The target was a permease from Klebsiella aerogenes, possibly a single domain of it.

Target sequence: MSASPEAASTATPSAEPGGPVGACRKALDSLQAVDPGKAAKLKSQFTTLVTAATQYSNVRGQVNGTTRQAIDAMYQFQTLHLCAGIDQALMDSLASRGEGAMR

Starting minibinder sequence: MSELDERFLEILERNLRERGYPRLAEGARLFVEAFREAGYSSRSIMEHALRVARDSISPEAVEELERIVEEAP

Predicted starting complex, target first:
């Protein structure tokens, strides 16, 4: 299974370690070490998103094709935004540690 | 895709790319395109996209995009 998969935009996010959600999870783990309070907030959002995506995946086969493609794109968009937010929070937390020392 | 949809996306994508989020910018375009194809109104799509992305763009961009949302059918 080493063949590169085509860039198929499978829209349902998963927490697989090698996928985009998995990279996002690793960033969240890094944030936990630096700023547990911010990490807790984003972890709550991450859990909410994954729960909603999982519930959708259970009925995804019953949704018509056009609507399925739209909802898939929505979850992909929300996942990308959450991952951007985690990366931003990590950078802000590292900067805040330096600024907090200045007072 | 209407011209108003394209104007909304142009501003949103540019601001996201300037902030270092090119994948999020592309994701926003795919989201708008897919929901327009599914027959959802421009206003509802733009409101959703802005709600998701507002903390990732400048406040000035948020205000500009909100004005476009108010013009949308």
């Amino acid at each position: 299974m080493s063949a590169s998969p085509e860039a198929a935009s499978t829209a349902t996010p998963s927490a697989e370690p090698g996928g985009p959600v998995g990279a996002c999870r690793k960033a969240l783990d890094s944030l936990q070490a630096v700023d547990p309070g911010k990490a807790a907030k984003l972890k709550s959002q991450f859990t909410t998103l994954v729960t909603a995506a999982t519930q959708y995946s259970n009925v995804r086969g019953q949704v018509n094709g056009t609507t399925r493609q739209a909802i898939d794109a929505m979850y992909q968009f929300q996942t990308l935004h959450l991952c951007a937010g985690i990366d931003q929070a990590l950078m802000d937390s590292l900067a805040s540690r330096g600024e907090g020392a200045m007072r | 895709m209407s011209e108003l949809d394209e104007r909304f996306l142009e501003i949103l994508e540019r601001n996201l790319r300037e902030r270092g989020y090119p994948r999020l910018a592309e994701g926003a375009r795919l989201f708008v395109e897919a929901f327009r194809e599914a027959g959802y109104s421009s206003r509802s799509i733009m409101e959703h996209a802005l709600r998701v992305a507002r903390d990732s763009i400048s406040p000035e961009a948020v205000e500009e995009l909100e004005r476009i949302v108010e013009e949308a059918p």

All structures and binding changes described here came from computational predictions of each variant's interface, and none was measured.

The first trial made two edits in helix 2 of the starting binder, Ala34Thr and Glu37His. Ala34 had rested against the target's Ala70, and Glu37 had only grazed the target's Thr66. Predicted affinity for the target decreased relative to the starting design, which remained the reference, the best design so far. The variant could not be placed on the target with confidence. A branched threonine may have fitted poorly where two alanines met, but the histidine could equally have been responsible.

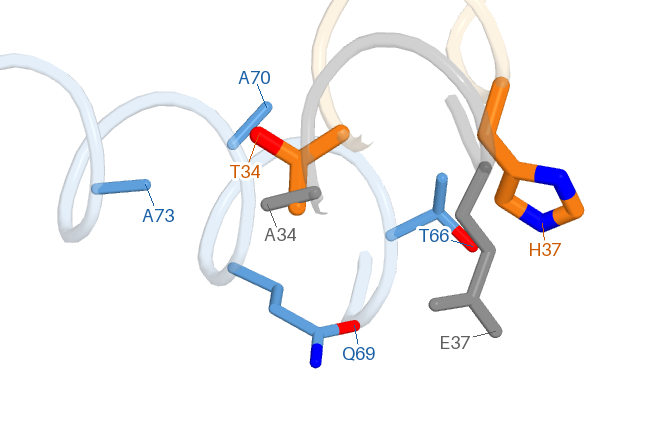
Ala34Thr and Glu37His near the target's Thr66, Gln69, Ala70 and Ala73, with old side chains in gray, new ones in orange and target residues in blue. These views use one predicted model apiece and draw its polar contacts as dashes; only those that persist from model to model count as bonds in the text.

The second trial, Asp55Leu, changed a binder loop residue that had formed a hydrogen bond with the target's His81. Predicted affinity was severely compromised, and the edit was dropped. No reliable bound arrangement emerged. Leucine is close to aspartate in size but has neither a charge nor side-chain atoms that can hydrogen bond, so the loss of a polar partner for His81 was a likely cause.

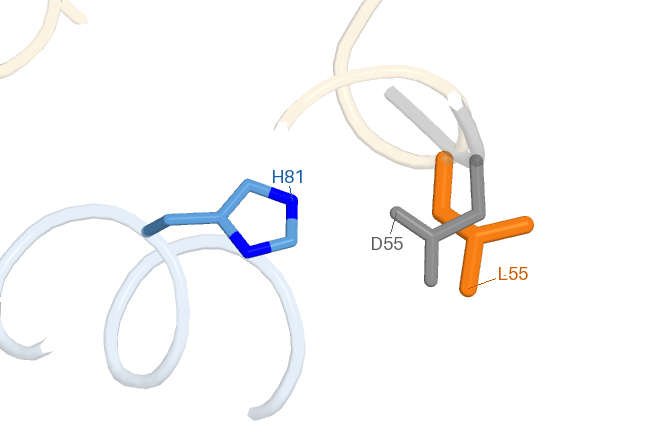
Asp55Leu beside the target's His81.

The third trial combined Glu37Arg in helix 2 with Val52Ile in helix 3. Glu37 had lain at the fringe of the target's Thr66, while Val52 had sat against the target's Phe77 and His81 and made a backbone hydrogen bond to His81. The variant's modelled grip on the target was tighter than before, and it became the reference with both edits.

Ile52 kept the valine's contacts and also reached the target's Gln78, while Arg37 brushed the target's Thr66 and Gln69. Elsewhere, the binder's His48 lost its hydrogen bond to Gln78, and its Ala49 eased away from Phe77. Isoleucine's extra carbon may have filled the space along the target helix more fully, although the gain could not be assigned to either edit alone.

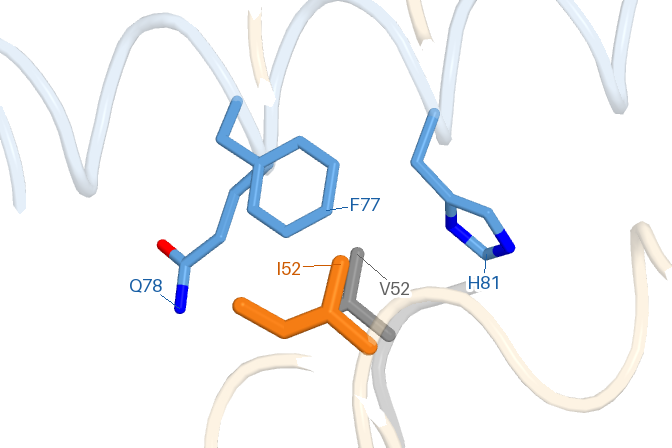
Val52Ile with the target's Phe77, Gln78 and His81.

The fourth trial returned to the binder's Asp55, still hydrogen bonded to the target's His81, with Asp55Ser. According to the prediction, this variant bound the target worse than the reference, and it was set aside. Ser55 also formed a hydrogen bond to His81, so the contacts alone did not explain the decline. Aspartate's charge or longer reach may have made it the better partner while this position was engaging the histidine.

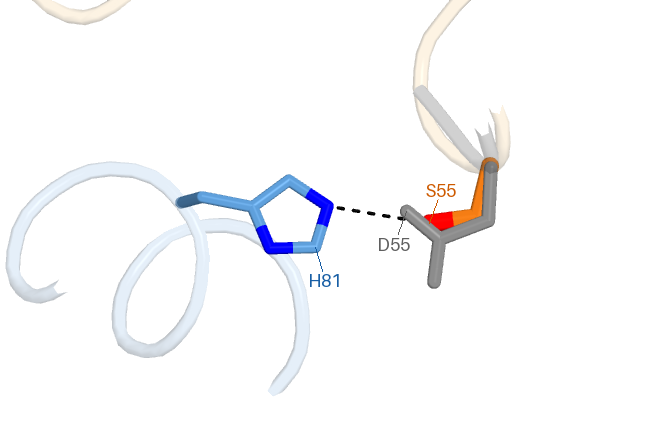
Asp55Ser next to the target's His81.

The fifth trial paired Arg23Gln in helix 2 with Ala53Lys in helix 3. Arg23 had leaned on the target's Leu80, and Ala53 had made marginal contact with the target's Phe77 and His81. In the prediction, the pair appeared to impair binding greatly, and neither edit was kept. The binder's position on the target became uncertain. Glutamine may have covered Leu80 less well than arginine's long stem, or a long, charged lysine may have crowded the space near Phe77.

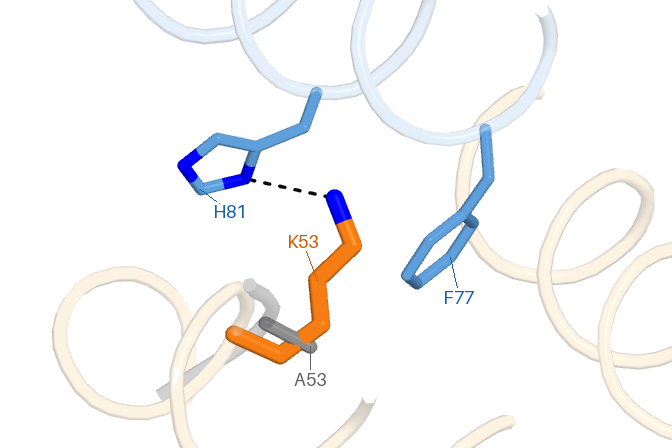
Ala53Lys near the target's Phe77 and His81.

The sixth trial was His48Trp, in helix 3, where the histidine had been without a consistent target contact since the third trial. With this edit the binder was expected to bind more tightly, and the variant became the reference. Trp48 settled against the target's Met74, which the binder's Phe31 and Phe35 also contacted. Methionine's flexible, sulfur-containing side chain sits well against aromatic rings, and the large indole probably buried nonpolar surface that histidine had left uncovered.

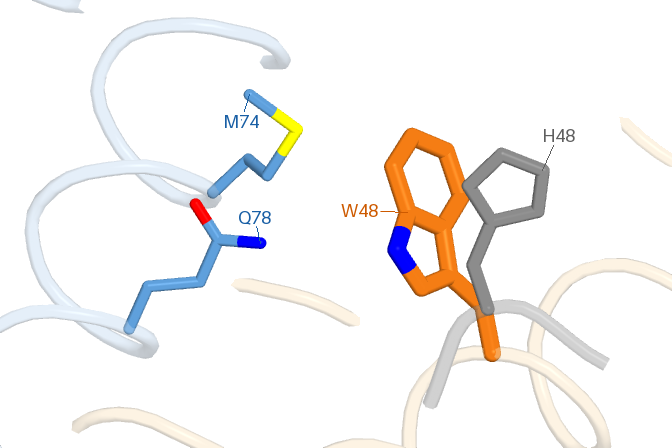
His48Trp with the target's Met74 and Gln78.

The seventh trial made Leu24Tyr and Ala34Asp, both in helix 2. Leu24 had nestled among the target's Phe77, Leu80 and His81, and Ala34 had faced the target's Ala70. Computed affinity fell below that of the reference, and both edits were discarded.

Tyr24 kept the leucine's partners and added the target's Ala84, while Asp34 lay against the target's Gln69 and Ala73 instead of Ala70. The binder's Ile52 lost touch with Gln78, and its Asp55 lost the hydrogen bond to His81. The bulkier tyrosine may have nudged the binder out of place, or the aspartate's charge may have suited a surface of alanines poorly. Touching more residues was evidently no guarantee of a better predicted fit.

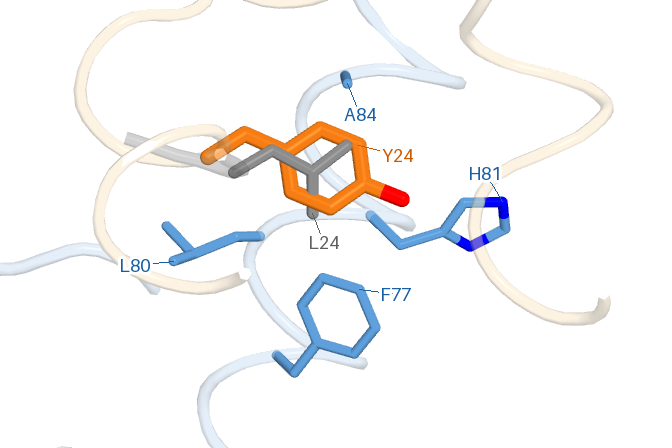
Leu24Tyr among the target's Phe77, Leu80, His81 and Ala84.

The eighth trial, Ser56His, altered a binder loop residue that in the reference was hydrogen bonded to the target's His81. Predicted affinity improved, and the edit was carried forward. His56 kept that bond and also lay against the target's Ala84. The binder's Arg37 gained a hydrogen bond to the target's Gln69, while Ile52 gave up its contact with Gln78 and Asp55 its bond to His81. Histidine probably suited this spot because it offered both a polar nitrogen for His81 and a flat ring to cover the small, nonpolar Ala84.

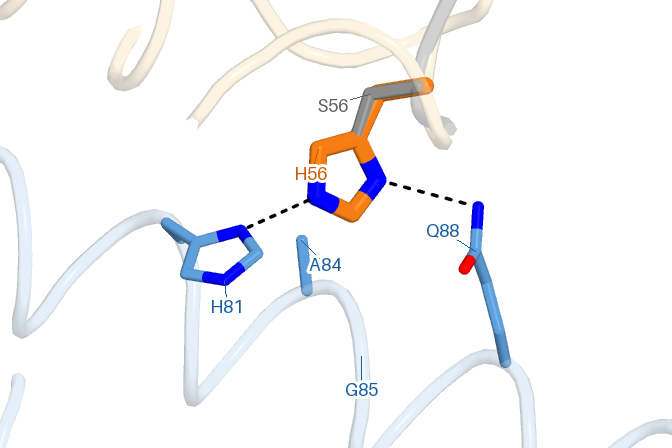
Ser56His near the target's His81, Ala84, Gly85 and Gln88, with the old binder laid onto the new pose.

The ninth trial combined Arg37Phe with His56Asn. The binder's Arg37 had been hydrogen bonded to the target's Gln69, and its His56 had engaged the target's His81 and Ala84. The variant's predicted grip was far looser than before, so the reference stood. No dependable model of the complex was obtained. Phenylalanine could not replace arginine's hydrogen bond, and asparagine, though polar, had no ring to lay over Ala84. Either change, or both, could have caused the loss.

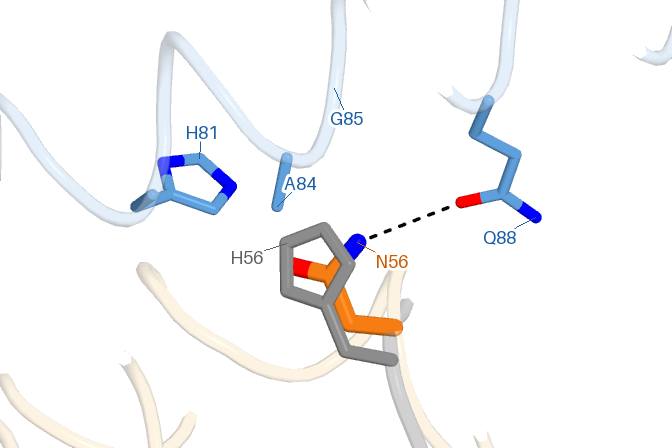
His56Asn with the target's His81, Ala84, Gly85 and Gln88.

The tenth trial was Pro22Glu, at the start of the binder's helix 2, where the proline had made no lasting contact with the target. According to the prediction, the variant bound about as well as the reference, and the edit was not adopted. Glu22 likewise stayed clear of the target. Both residues are comfortable in the first turn of a helix, which probably made the exchange easy to accommodate.

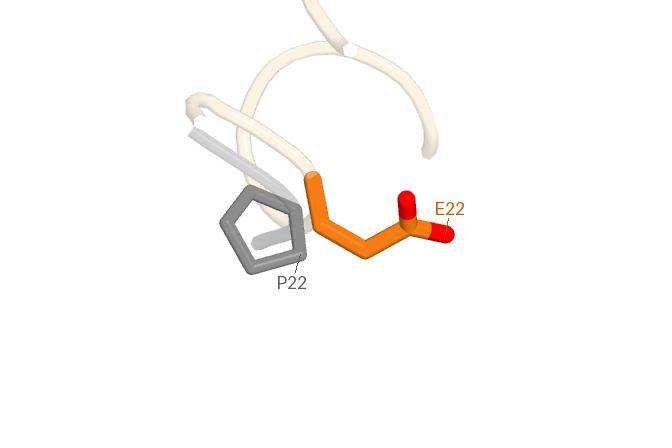
Pro22Glu, with no target residue close enough to be drawn.

The eleventh trial, Phe31Pro, replaced an aromatic residue in the middle of helix 2 that had pressed against the target's Met74 and Phe77. The edit appeared to impair modelled binding severely and was rejected. The binder no longer docked in any convincing way. Proline removed a large ring from the hydrophobic center of the interface and, lacking a backbone amide hydrogen, probably also disturbed the helix that carried many of the other contacts.

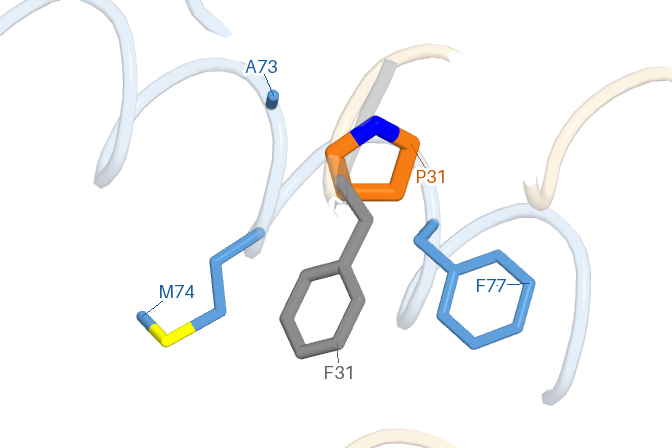
Phe31Pro beside the target's Ala73, Met74 and Phe77.

The twelfth trial introduced Arg23Asn and Ala28Asn into helix 2. Arg23 by then only skimmed the target's Leu80, while Ala28 sat directly against the target's Phe77. With these edits the binder was expected to bind much less tightly, and neither was retained. Where it would sit on the target was unresolved. A larger, polar amide pushed against Phe77 was a plausible cause, but the other variant that lost Arg23 had also fared badly, so that edit could not be cleared.

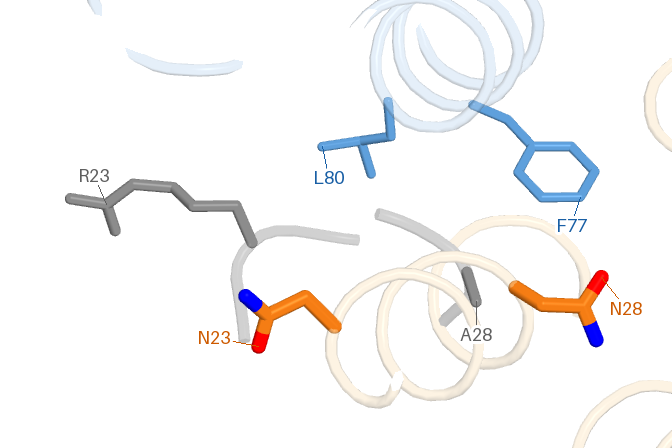
Ala28Asn and Arg23Asn near the target's Phe77 and Leu80.

The thirteenth trial was Ala49Arg, in helix 3, where the alanine had been in faint contact with the target's Phe77. Predicted affinity decreased sharply, leaving the reference unchanged. The prediction gave no trustworthy placement for the variant. The light contact of alanine had apparently not meant that there was room to spare, and a long, charged arginine probably could not fit between the binder's helices and Phe77.

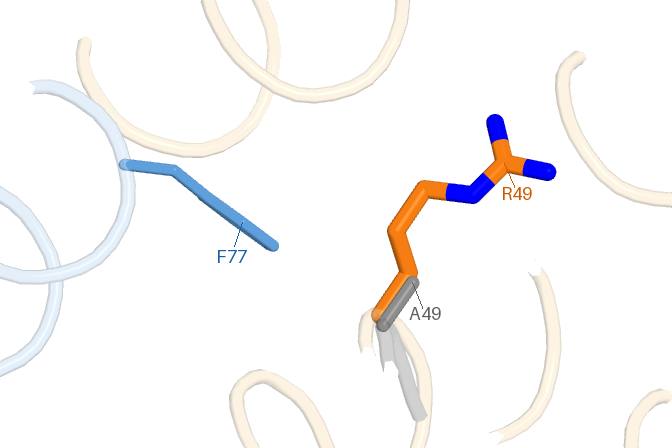
Ala49Arg by the target's Phe77, with the variant laid onto the earlier design's pose.

The fourteenth trial, Gly27Val, added a side chain at a point where the binder's helix 2 passed close to the target's Phe77 and Leu80, just touching them. Computed affinity was heavily compromised, and glycine was kept. No well-defined complex was predicted. Although valine matched the nonpolar character of these neighbors, its branched side chain likely prevented the close approach of the two helices that glycine had allowed.

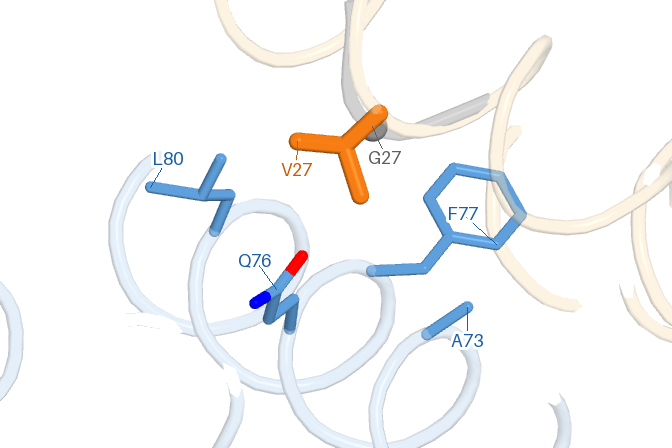
Gly27Val facing the target's Ala73, Gln76, Phe77 and Leu80.

The fifteenth trial was Asp55Asn. Since the eighth trial, this binder loop residue had been free of the target's His81, and it only glanced the target's Gln88. The variant's predicted grip was essentially no tighter or looser than before, and the reference kept its aspartate. Asn55 had no persistent target contact. The contrast with the leucine and serine variants suggested that the position mattered less once His56 was engaging His81, though asparagine was also the most conservative of these replacements.

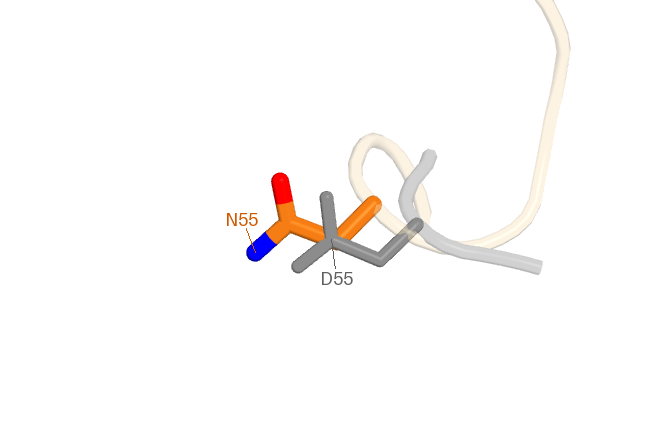
Asp55Asn, with no target residue near enough to be shown.

The sixteenth trial joined Ala28Glu in helix 2 with His56Phe in the loop. Ala28 had been tucked against the target's Phe77, and His56 had bonded to the target's His81 while covering Ala84. According to the prediction, the variant bound far worse than the reference, and it was dropped. Its binding arrangement could not be established. Glutamate would have brought bulk and charge up against Phe77, and phenylalanine kept a ring at position 56 but gave up the hydrogen bond. The two effects could not be separated.

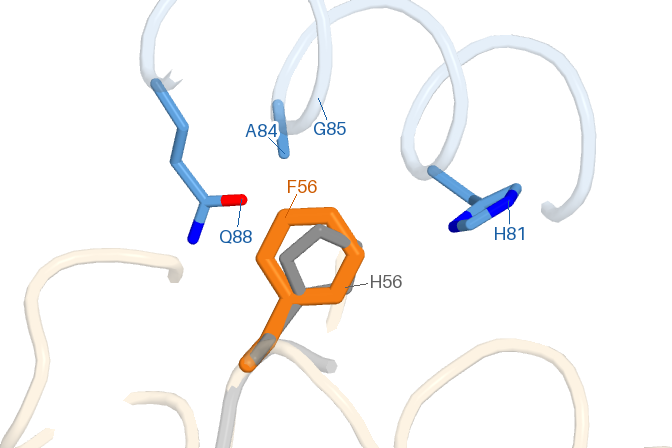
His56Phe near the target's His81, Ala84, Gly85 and Gln88, with the variant laid onto the earlier design's pose.

The seventeenth trial made Ile11Leu in helix 1 and Leu30Asn in helix 2. Ile11 had had no regular contact with the target, and Leu30 had lightly brushed the target's Ala73. The pair appeared to improve predicted binding, and the variant became the reference. Leu11 remained off the interface and Asn30 still only brushed Ala73, so the contacts did not account for the gain. A subtle change in the binder's own packing was possible, but neither edit was tested alone.

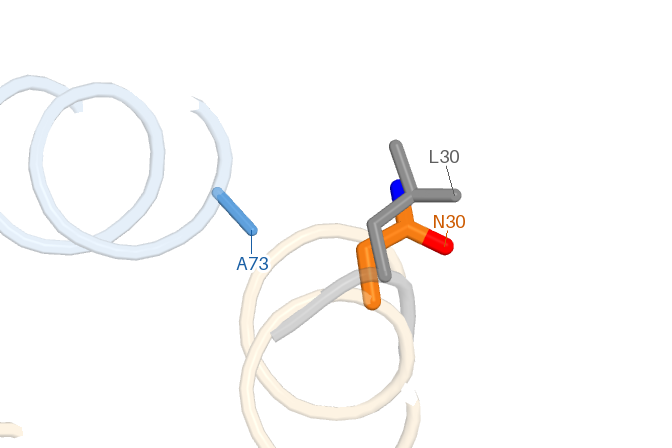
Leu30Asn next to the target's Ala73.

That variant was the best design overall and was predicted to bind far better than the starting minibinder, with a confidently modelled interface. It carried Ile11Leu, Leu30Asn, Glu37Arg, His48Trp, Val52Ile and Ser56His.

Final sequence: MSELDERFLELLERNLRERGYPRLAEGARNFVEAFRRAGYSSRSIMEWALRIARDHISPEAVEELERIVEEAP

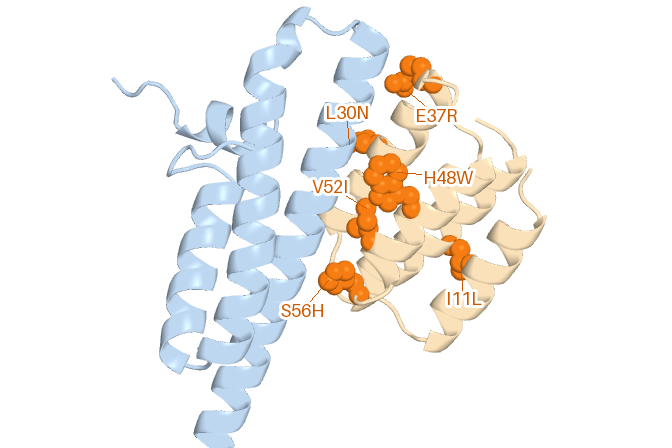
The whole final complex, with the target in pale blue, the binder in pale orange and the side chains that differ from the start as orange spheres.

Overall, the predictions favored a close-fitting nonpolar surface along the target's helical face from Ala70 to Ala84. The binder's Leu24, Ala28, Phe31 and Ile52 surrounded the target's Phe77, with Leu24 also reaching Leu80. Its aromatic Phe31, Phe35 and Trp48 covered the target's Met74, and its Ala34 and Phe35 met Ala70. Hydrogen bonds flanked this patch, from the binder's Arg37 to the target's Gln69, from Tyr21 to Gln88, and from His56 and the backbone of Ile52 to His81. Tyr21 and His56 also covered the target's Ala84. The clearest single gains came from a large aromatic residue at binder position 48 and a ring capable of hydrogen bonding at position 56.

The predictions favored keeping binder positions 27 and 49 small, and probably 28, 34 and 53 too, although those were changed only alongside other edits. They disfavored bulk or charge in the tight spaces around the target's Phe77, proline in the middle of the binder's helix 2, and a nonpolar replacement for a side chain that was hydrogen bonded to the target's His81.